# Nanobody variants against a DUF427 domain-containing protein

Target, a DUF427 domain-containing protein: MKAIWNNQIVAESANTIIIENNHYFPPESINPTYFKDSDTTSTCHWKGTANYKTIVVDGVANEDAAWYYANPSALAKGIAGYYAFWKGVKIES

Starting nanobody (VHH), numbered sequentially along the chain: QLQLVESGGGLVQAGGSMRLSCAASRNIVNYVVGWHRQAPGKQRELVAKILYGLTLYADSVKGRFTISRDNTKNTVYLQMNSLKVEDTAVYYCAAEDISSMELYWGQGTQVTVSS

The two are predicted to dock like this:
Amino acid sequence: MKAIWNNQIVAESANTIIIENNHYFPPESINPTYFKDSDTTSTCHWKGTANYKTIVVDGVANEDAAWYYANPSALAKGIAGYYAFWKGVKIES
Amino acid sequence: QLQLVESGGGLVQAGGSMRLSCAASRNIVNYVVGWHRQAPGKQRELVAKILYGLTLYADSVKGRFTISRDNTKNTVYLQMNSLKVEDTAVYYCAAEDISSMELYWGQGTQVTVSS
Repeated sequence: MKAIWNNQIVAESANTIIIENNHYFPPESINPTYFKDSDTTSTCHWKGTANYKTIVVDGVANEDAAWYYANPSALAKGIAGYYAFWKGVKIES
Repeated sequence: QLQLVESGGGLVQAGGSMRLSCAASRNIVNYVVGWHRQAPGKQRELVAKILYGLTLYADSVKGRFTISRDNTKNTVYLQMNSLKVEDTAVYYCAAEDISSMELYWGQGTQVTVSS
């Protein structure tokens, strides 16, 4: 499974976990040079608080295009640190 | 209405094994499904729960109990190994819709562990 922004692979893994129709990519599967910190958070009632990252590829930024749970709920421990994508990041096999 | 029917309870010797089943009346993919138990004179307590493949166990049952699901049968299982007298309780299946947070309960199945 691949996550693509601005024609570059930003994450790639054969071991994604699908939750609520989102592919969650292992933390080691990202290319960290494309990811920038964000102060944006959101809350899921069963997973906990999500943190966000901005994706930048060749100067083209997609703000808050990735989210992850640094400290998820006990039930969601299995995706701690995994990345999911939205806002036009392409997901393909 | 979601209906939940537990089965598989009964009498078992300490150190033995038993598997409980919770059959749902419809698809439960997007439900947190779990087992709770209540011993006489005690409050109902969480035993285990599962959503998608994510699991959580009470500390008292970790390493002895395994929760699993078969979405093709709309069924959740609790495999109970190395049973102790302290595991004696009525076991209830519960399902919570992750969207609406509506919570449904089964009627329970008795598990009795004899020494």

Every structure and binding outcome described here came from prediction, and nothing was measured.

## Step 1: p.Leu54Ile

The substitution p.Leu54Ile, in the binder's CDR2, ranked far worse than the starting design. Leu54 had rested against target residues Ile19, Trp46, Leu75, Ala76 and Gly78, whereas the variant could not be placed reliably on the target. Isoleucine is as large and as hydrophobic as leucine but branches closer to the backbone, so shape was the likely problem. The starting design remained the template, meaning the best design so far and the basis for the next substitution.

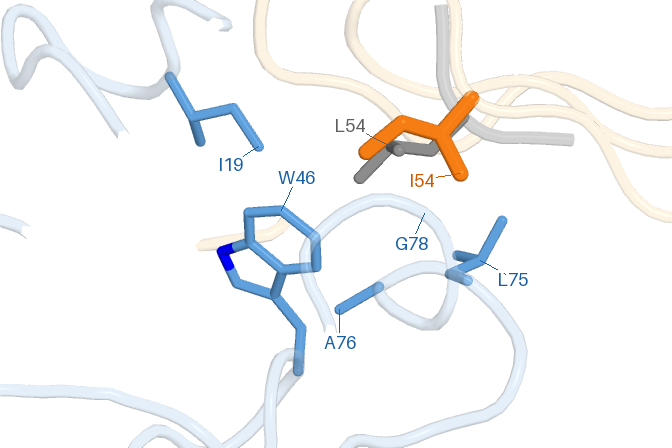
Close-up of p.Leu54Ile, with the old side chain in gray, the new one in orange and target residues Ile19, Trp46, Leu75, Ala76 and Gly78 in blue. The close-ups each come from a single predicted structure, whose polar contacts are dashed; a bond that most other predictions lack is treated as absent in the text.

## Step 2: p.Ile98His

With p.Ile98His in CDR3, computed binding went down sharply, and the template was kept. The binder's Ile98 had lain against target Glu20 and Trp46 and made a backbone hydrogen bond to target His45. The histidine variant had no dependable predicted pose. A flat, polar ring may have been a poor replacement for an aliphatic group beside the tryptophan.

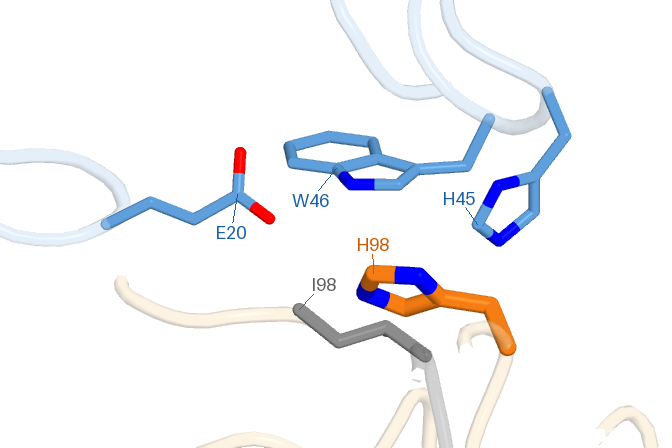
The p.Ile98His variant laid onto the template's pose, with target Glu20, His45 and Trp46.

## Step 3: p.Val32Ile

In CDR1, p.Val32Ile ranked better and became the new template. The binder's Val32 had reached only target Leu75, while Ile32 kept that contact and also met target Trp46. The extra carbon probably filled a little space between these hydrophobic side chains, while preserving valine's branching next to the backbone.

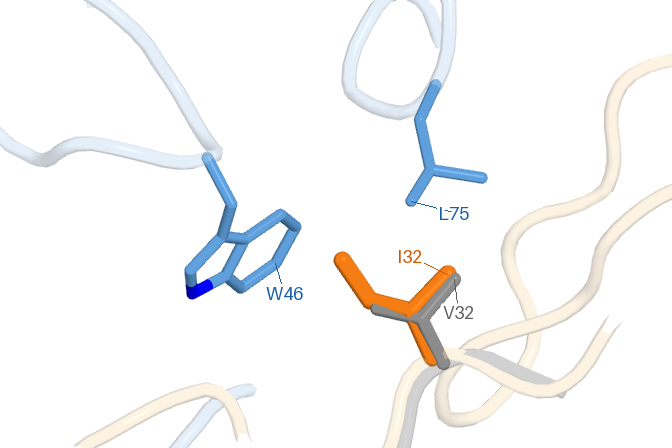
The site of p.Val32Ile beside target Trp46 and Leu75.

## Step 4: p.Leu54Gly

The CDR2 substitution p.Leu54Gly sent computed binding far down and was not retained. In the template, Leu54 contacted target Ile19, Trp46 and Leu75; with glycine, the prediction gave no trustworthy complex. Removing the side chain presumably left that hydrophobic surface uncovered, and glycine may also have loosened the loop.

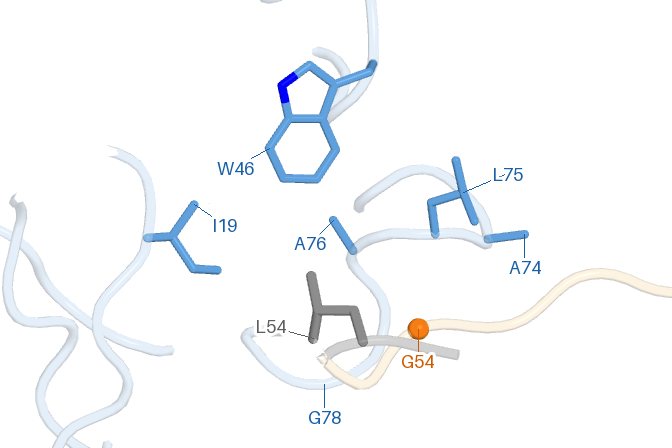
View of p.Leu54Gly with target Ile19, Trp46, Ala74, Leu75, Ala76 and Gly78.

## Step 5: p.Tyr52Arg

A variant carrying p.Tyr52Arg in CDR2 ranked far worse, leaving the template unchanged. The binder's Tyr52 had packed against target Ile19, Glu20 and Trp46, but with arginine the binder's placement became uncertain. Although a nearby glutamate can make a positive charge look attractive, a flexible, charged chain apparently could not replace the broad face of the ring.

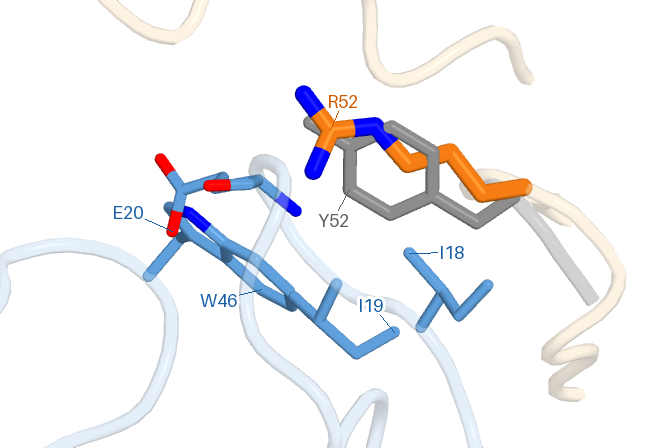
The p.Tyr52Arg variant superimposed on the template's pose, with target Ile18, Ile19, Glu20 and Trp46.

## Step 6: p.Met101Glu

After p.Met101Glu in CDR3, computed binding stayed about level, and the template kept methionine. Both Met101 and its replacement leaned on target His45. The two side chains are flexible and of similar reach, which may explain why the contact survived and the added charge brought no clear gain or cost.

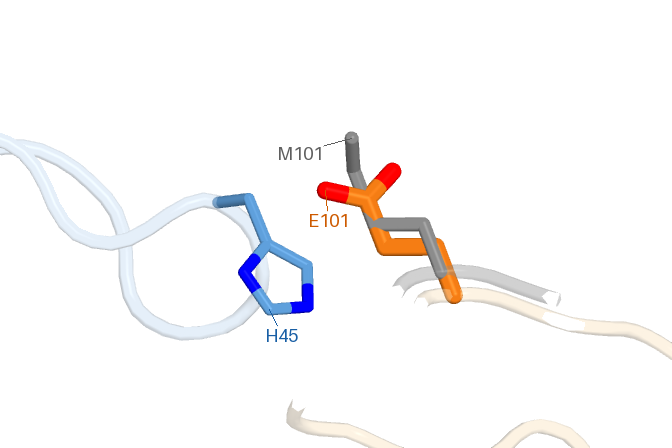
Close-up of p.Met101Glu next to target His45.

## Step 7: p.Met101His

At the same binder position, p.Met101His ranked worse and was set aside. His101 still met target His45, but elsewhere binder Ile32 lost its contact with target Trp46, and binder Lys49 lost its contact with target Leu75. The rigid ring may have shifted how the binder sat, so that a preserved local contact came with losses farther away.

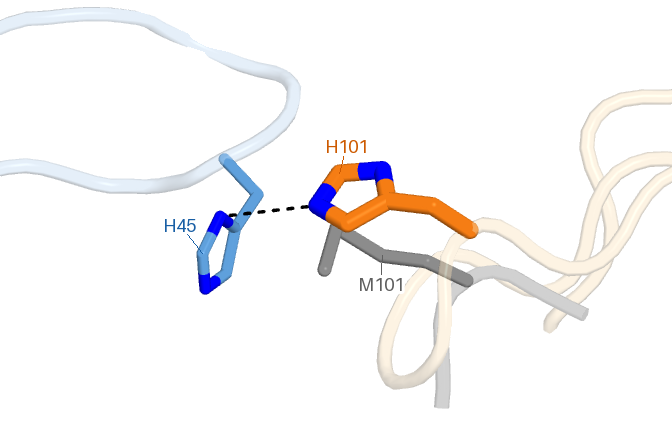
The site of p.Met101His, shown with target His45.

## Step 8: p.Leu54Ile

When p.Leu54Ile was made on the template containing Ile32, computed binding went down steeply. Binder Leu54 had covered target Ile19, Trp46 and Leu75, and the isoleucine variant again lacked a reliable pose. The added packing from CDR1 evidently did not compensate for altered branching in CDR2, and leucine stayed.

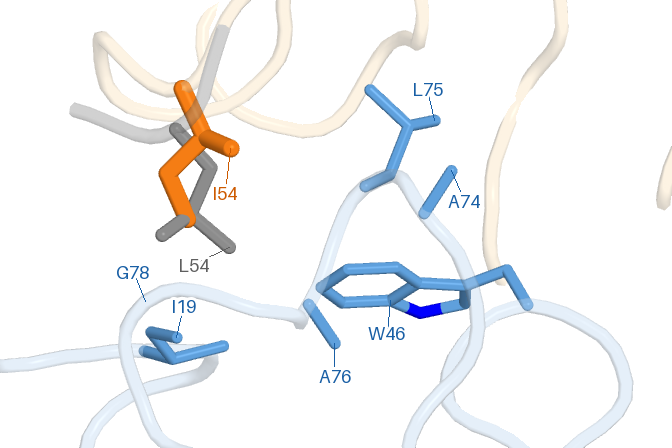
Close-up of p.Leu54Ile among target Ile19, Trp46, Ala74, Leu75, Ala76 and Gly78.

## Step 9: p.Tyr52Val

The p.Tyr52Val variant ranked worse than the template and was not carried forward. Where the binder's tyrosine had engaged target Ile19, Glu20 and Trp46, valine only grazed target Ile18 and Ile19. Neighbouring binder Leu51 also lost contact with target Leu75. Valine supplied a hydrophobic surface but seemed too short to span the area the ring had covered.

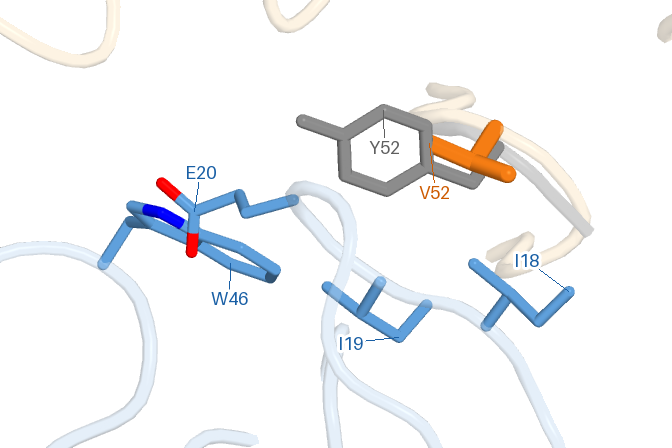
View of p.Tyr52Val with target Ile18, Ile19, Glu20 and Trp46.

## Step 10: p.Leu51Val

With p.Leu51Val in CDR2, computed binding went up by a large margin, and this variant became the template. Val51 contacted target Trp46 and Leu75, just as leucine had. The gains appeared nearby: binder Tyr52 formed a hydrogen bond to the backbone of target Glu20, and binder Leu54 came against target Gly78. A more compact hydrophobic residue may have let the loop settle closer to the target.

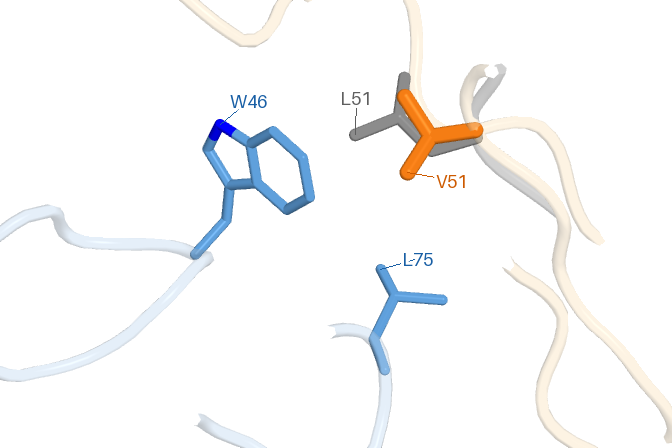
Close-up of p.Leu51Val facing target Trp46 and Leu75.

## Step 11: p.Leu54Phe

Computed binding went down with p.Leu54Phe, so the template retained leucine. Binder Leu54 had contacted target Ile19, Trp46, Leu75, Ala76 and Gly78. Phenylalanine gave up Trp46 and Ala76 from that group and reached target Ile17 and Ile79 instead, while binder Leu56 lost target Leu75. The larger ring appeared to find room only at the expense of packing that leucine had supported.

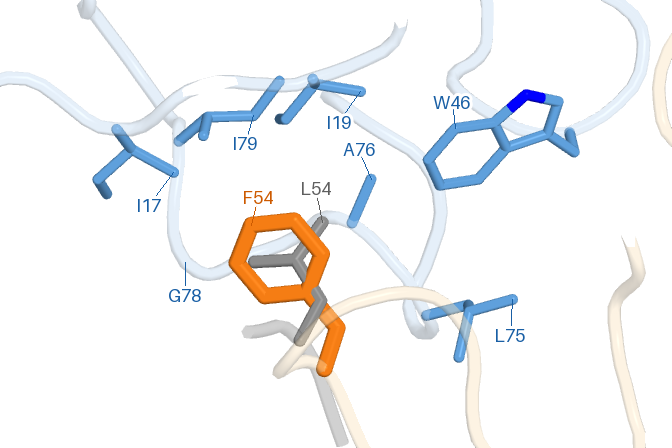
The site of p.Leu54Phe with target Ile17, Ile19, Trp46, Leu75, Ala76, Gly78 and Ile79.

## Step 12: p.Gly53Val

Introducing p.Gly53Val into CDR2 gave a design that ranked better and took over as the template. Binder Gly53 had made no consistent contact with the target, and valine only brushed Ile17 on a target strand. So light a contact did not readily explain the gain. Valine may have helped by restricting the loop's flexibility.

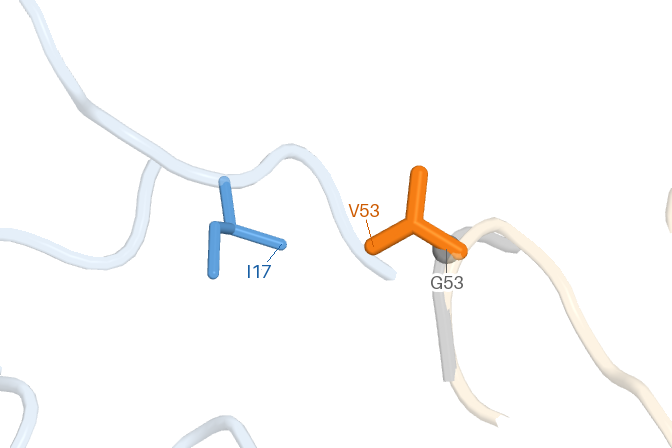
View of p.Gly53Val near target Ile17.

## Step 13: p.Tyr52Asn

The substitution p.Tyr52Asn ranked far worse and was dropped. The binder's new asparagine made a hydrogen bond to the backbone of target Ile18 and still lay against target Ile19, but tyrosine's contacts with target Glu20 and Trp46 were gone. The new polar bond was apparently worth much less than the aromatic packing it replaced.

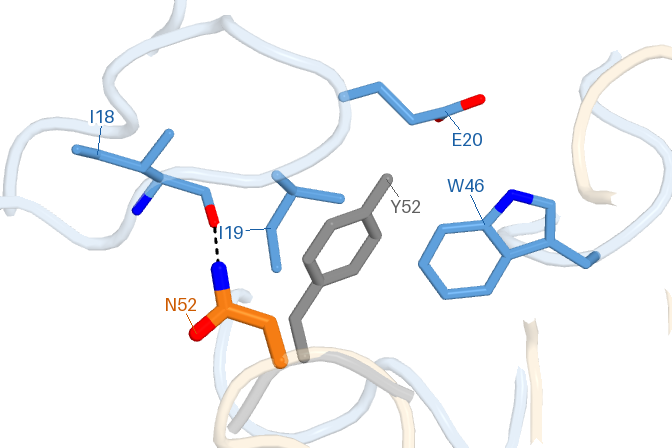
Close-up of p.Tyr52Asn alongside target Ile18, Ile19, Glu20 and Trp46.

## Step 14: p.Leu56Gln

In CDR2, p.Leu56Gln left the ranking essentially unchanged, and the template kept leucine. Glutamine rested on target Ala74 and Leu75, as binder Leu56 had. Its methylene groups could plausibly provide that packing while its amide remained accessible to water, suggesting that this position did not require a fully hydrophobic side chain.

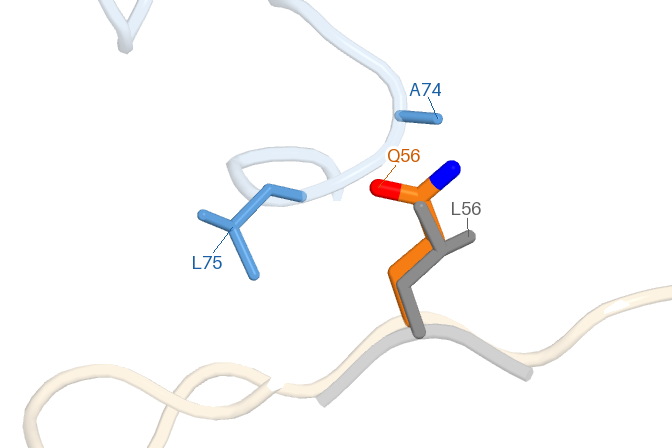
The site of p.Leu56Gln beside target Ala74 and Leu75.

## Step 15: p.Val33Thr

Computed binding held roughly steady with p.Val33Thr in CDR1, and the substitution was not adopted. Neither valine nor threonine at this binder position touched the target consistently. Exchanging a methyl group for a hydroxyl preserves the side chain's general shape, which probably left the adjacent binder Ile32 undisturbed.

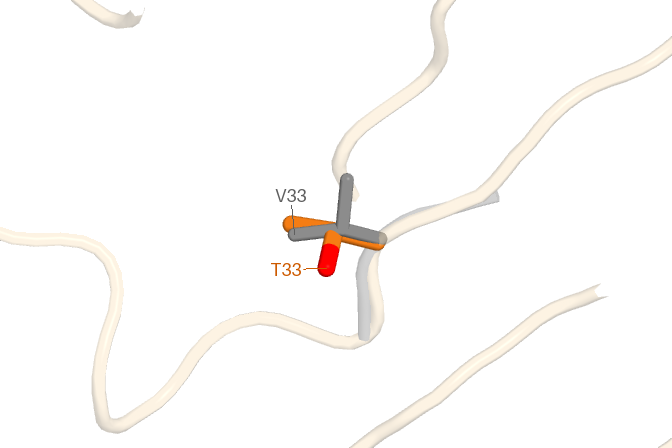
Close-up of p.Val33Thr, with no target residue near enough to be drawn.

## Step 16: p.Leu56Gly

With p.Leu56Gly, the design ranked far worse, and the template stood. Binder Leu56 had covered target Ala74 and Leu75, whereas glycine made only glancing contact with Leu75. Together with the glutamine result, this suggested that the position needed enough side chain to reach the target loop, although added backbone flexibility could also have contributed.

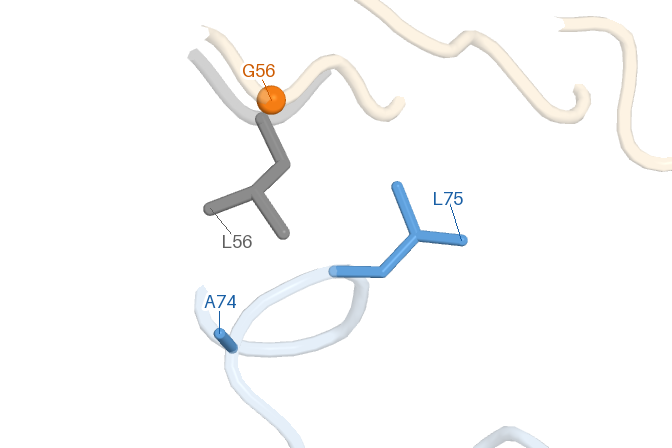
View of p.Leu56Gly with target Ala74 and Leu75.

## Step 17: p.Val51Lys

The substitution p.Val51Lys drove computed binding far down, so valine stayed in the template. Binder Val51 had sat against target Trp46 and Leu75, and no convincing pose emerged for the lysine variant. A long, charged side chain was probably hard to accommodate in a hydrophobic site where even leucine had ranked well below valine.

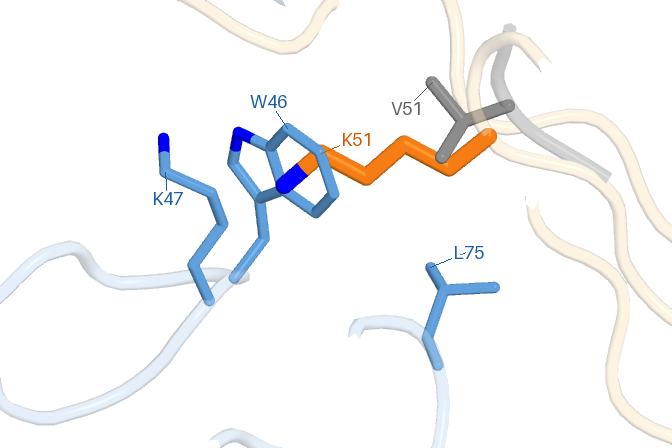
The p.Val51Lys variant overlaid on the template's pose, with target Trp46, Lys47 and Leu75.

## Step 18: p.Tyr52Gly

The p.Tyr52Gly variant ranked far worse and did not replace the template. Tyrosine's packing against target Ile19, Glu20 and Trp46 shrank to a faint touch on Ile19. Binder Val53 now packed against target Ile17, and binder Leu54 reached target Ile79, but these gains evidently could not make up for the missing ring.

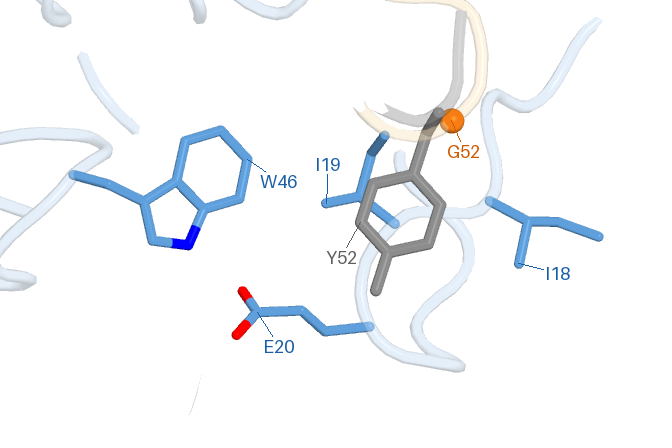
Close-up of p.Tyr52Gly with target Ile18, Ile19, Glu20 and Trp46.

## The resulting design

Best-ranked sequence: QLQLVESGGGLVQAGGSMRLSCAASRNIVNYIVGWHRQAPGKQRELVAKIVYVLTLYADSVKGRFTISRDNTKNTVYLQMNSLKVEDTAVYYCAAEDISSMELYWGQGTQVTVSS

This design carried p.Val32Ile, p.Leu51Val and p.Gly53Val. It ranked far better than the starting nanobody, and its interface was predicted with confidence.

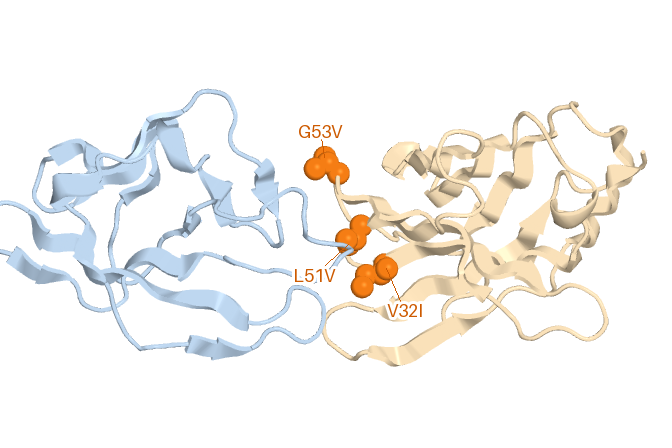
The whole final complex, with the target in pale blue, the binder in pale orange and the side chains that differ from the start as orange spheres.

## What the predictions favored

The predictions favored closely fitted hydrophobic packing around target Trp46 and Leu75, both in loops, and Ile19, in a strand. The binder's CDR2 supplied much of it. Position 51 did best with compact valine against target Trp46 and Leu75. Position 52 favored tyrosine across target Ile19, Glu20 and Trp46, although no other aromatic residue was tried. Position 54 favored the particular shape of leucine, which in the final design met target Ile19, Trp46, Ala76 and Gly78. Position 56 accepted either leucine or glutamine against target Ala74 and Leu75, and position 53 preferred valine to glycine despite making little contact.

Outside that loop, binder position 32 favored isoleucine, which bridged target Trp46 and Leu75. Binder Ile98 packed against target Glu20 and Trp46 and made a backbone hydrogen bond to target His45, while position 101 tolerated flexible methionine or glutamate beside the same histidine. Binder Lys49 also contacted target Leu75 but was never varied.

The binder changes to avoid, according to these predictions, were glycine at 52, 54 or 56; lysine at 51; arginine, asparagine or valine at 52; isoleucine or phenylalanine at 54; and histidine at 98 or 101. Hydrophobic character alone was not enough for good computed binding, because the favored side chains also had a particular length and branching.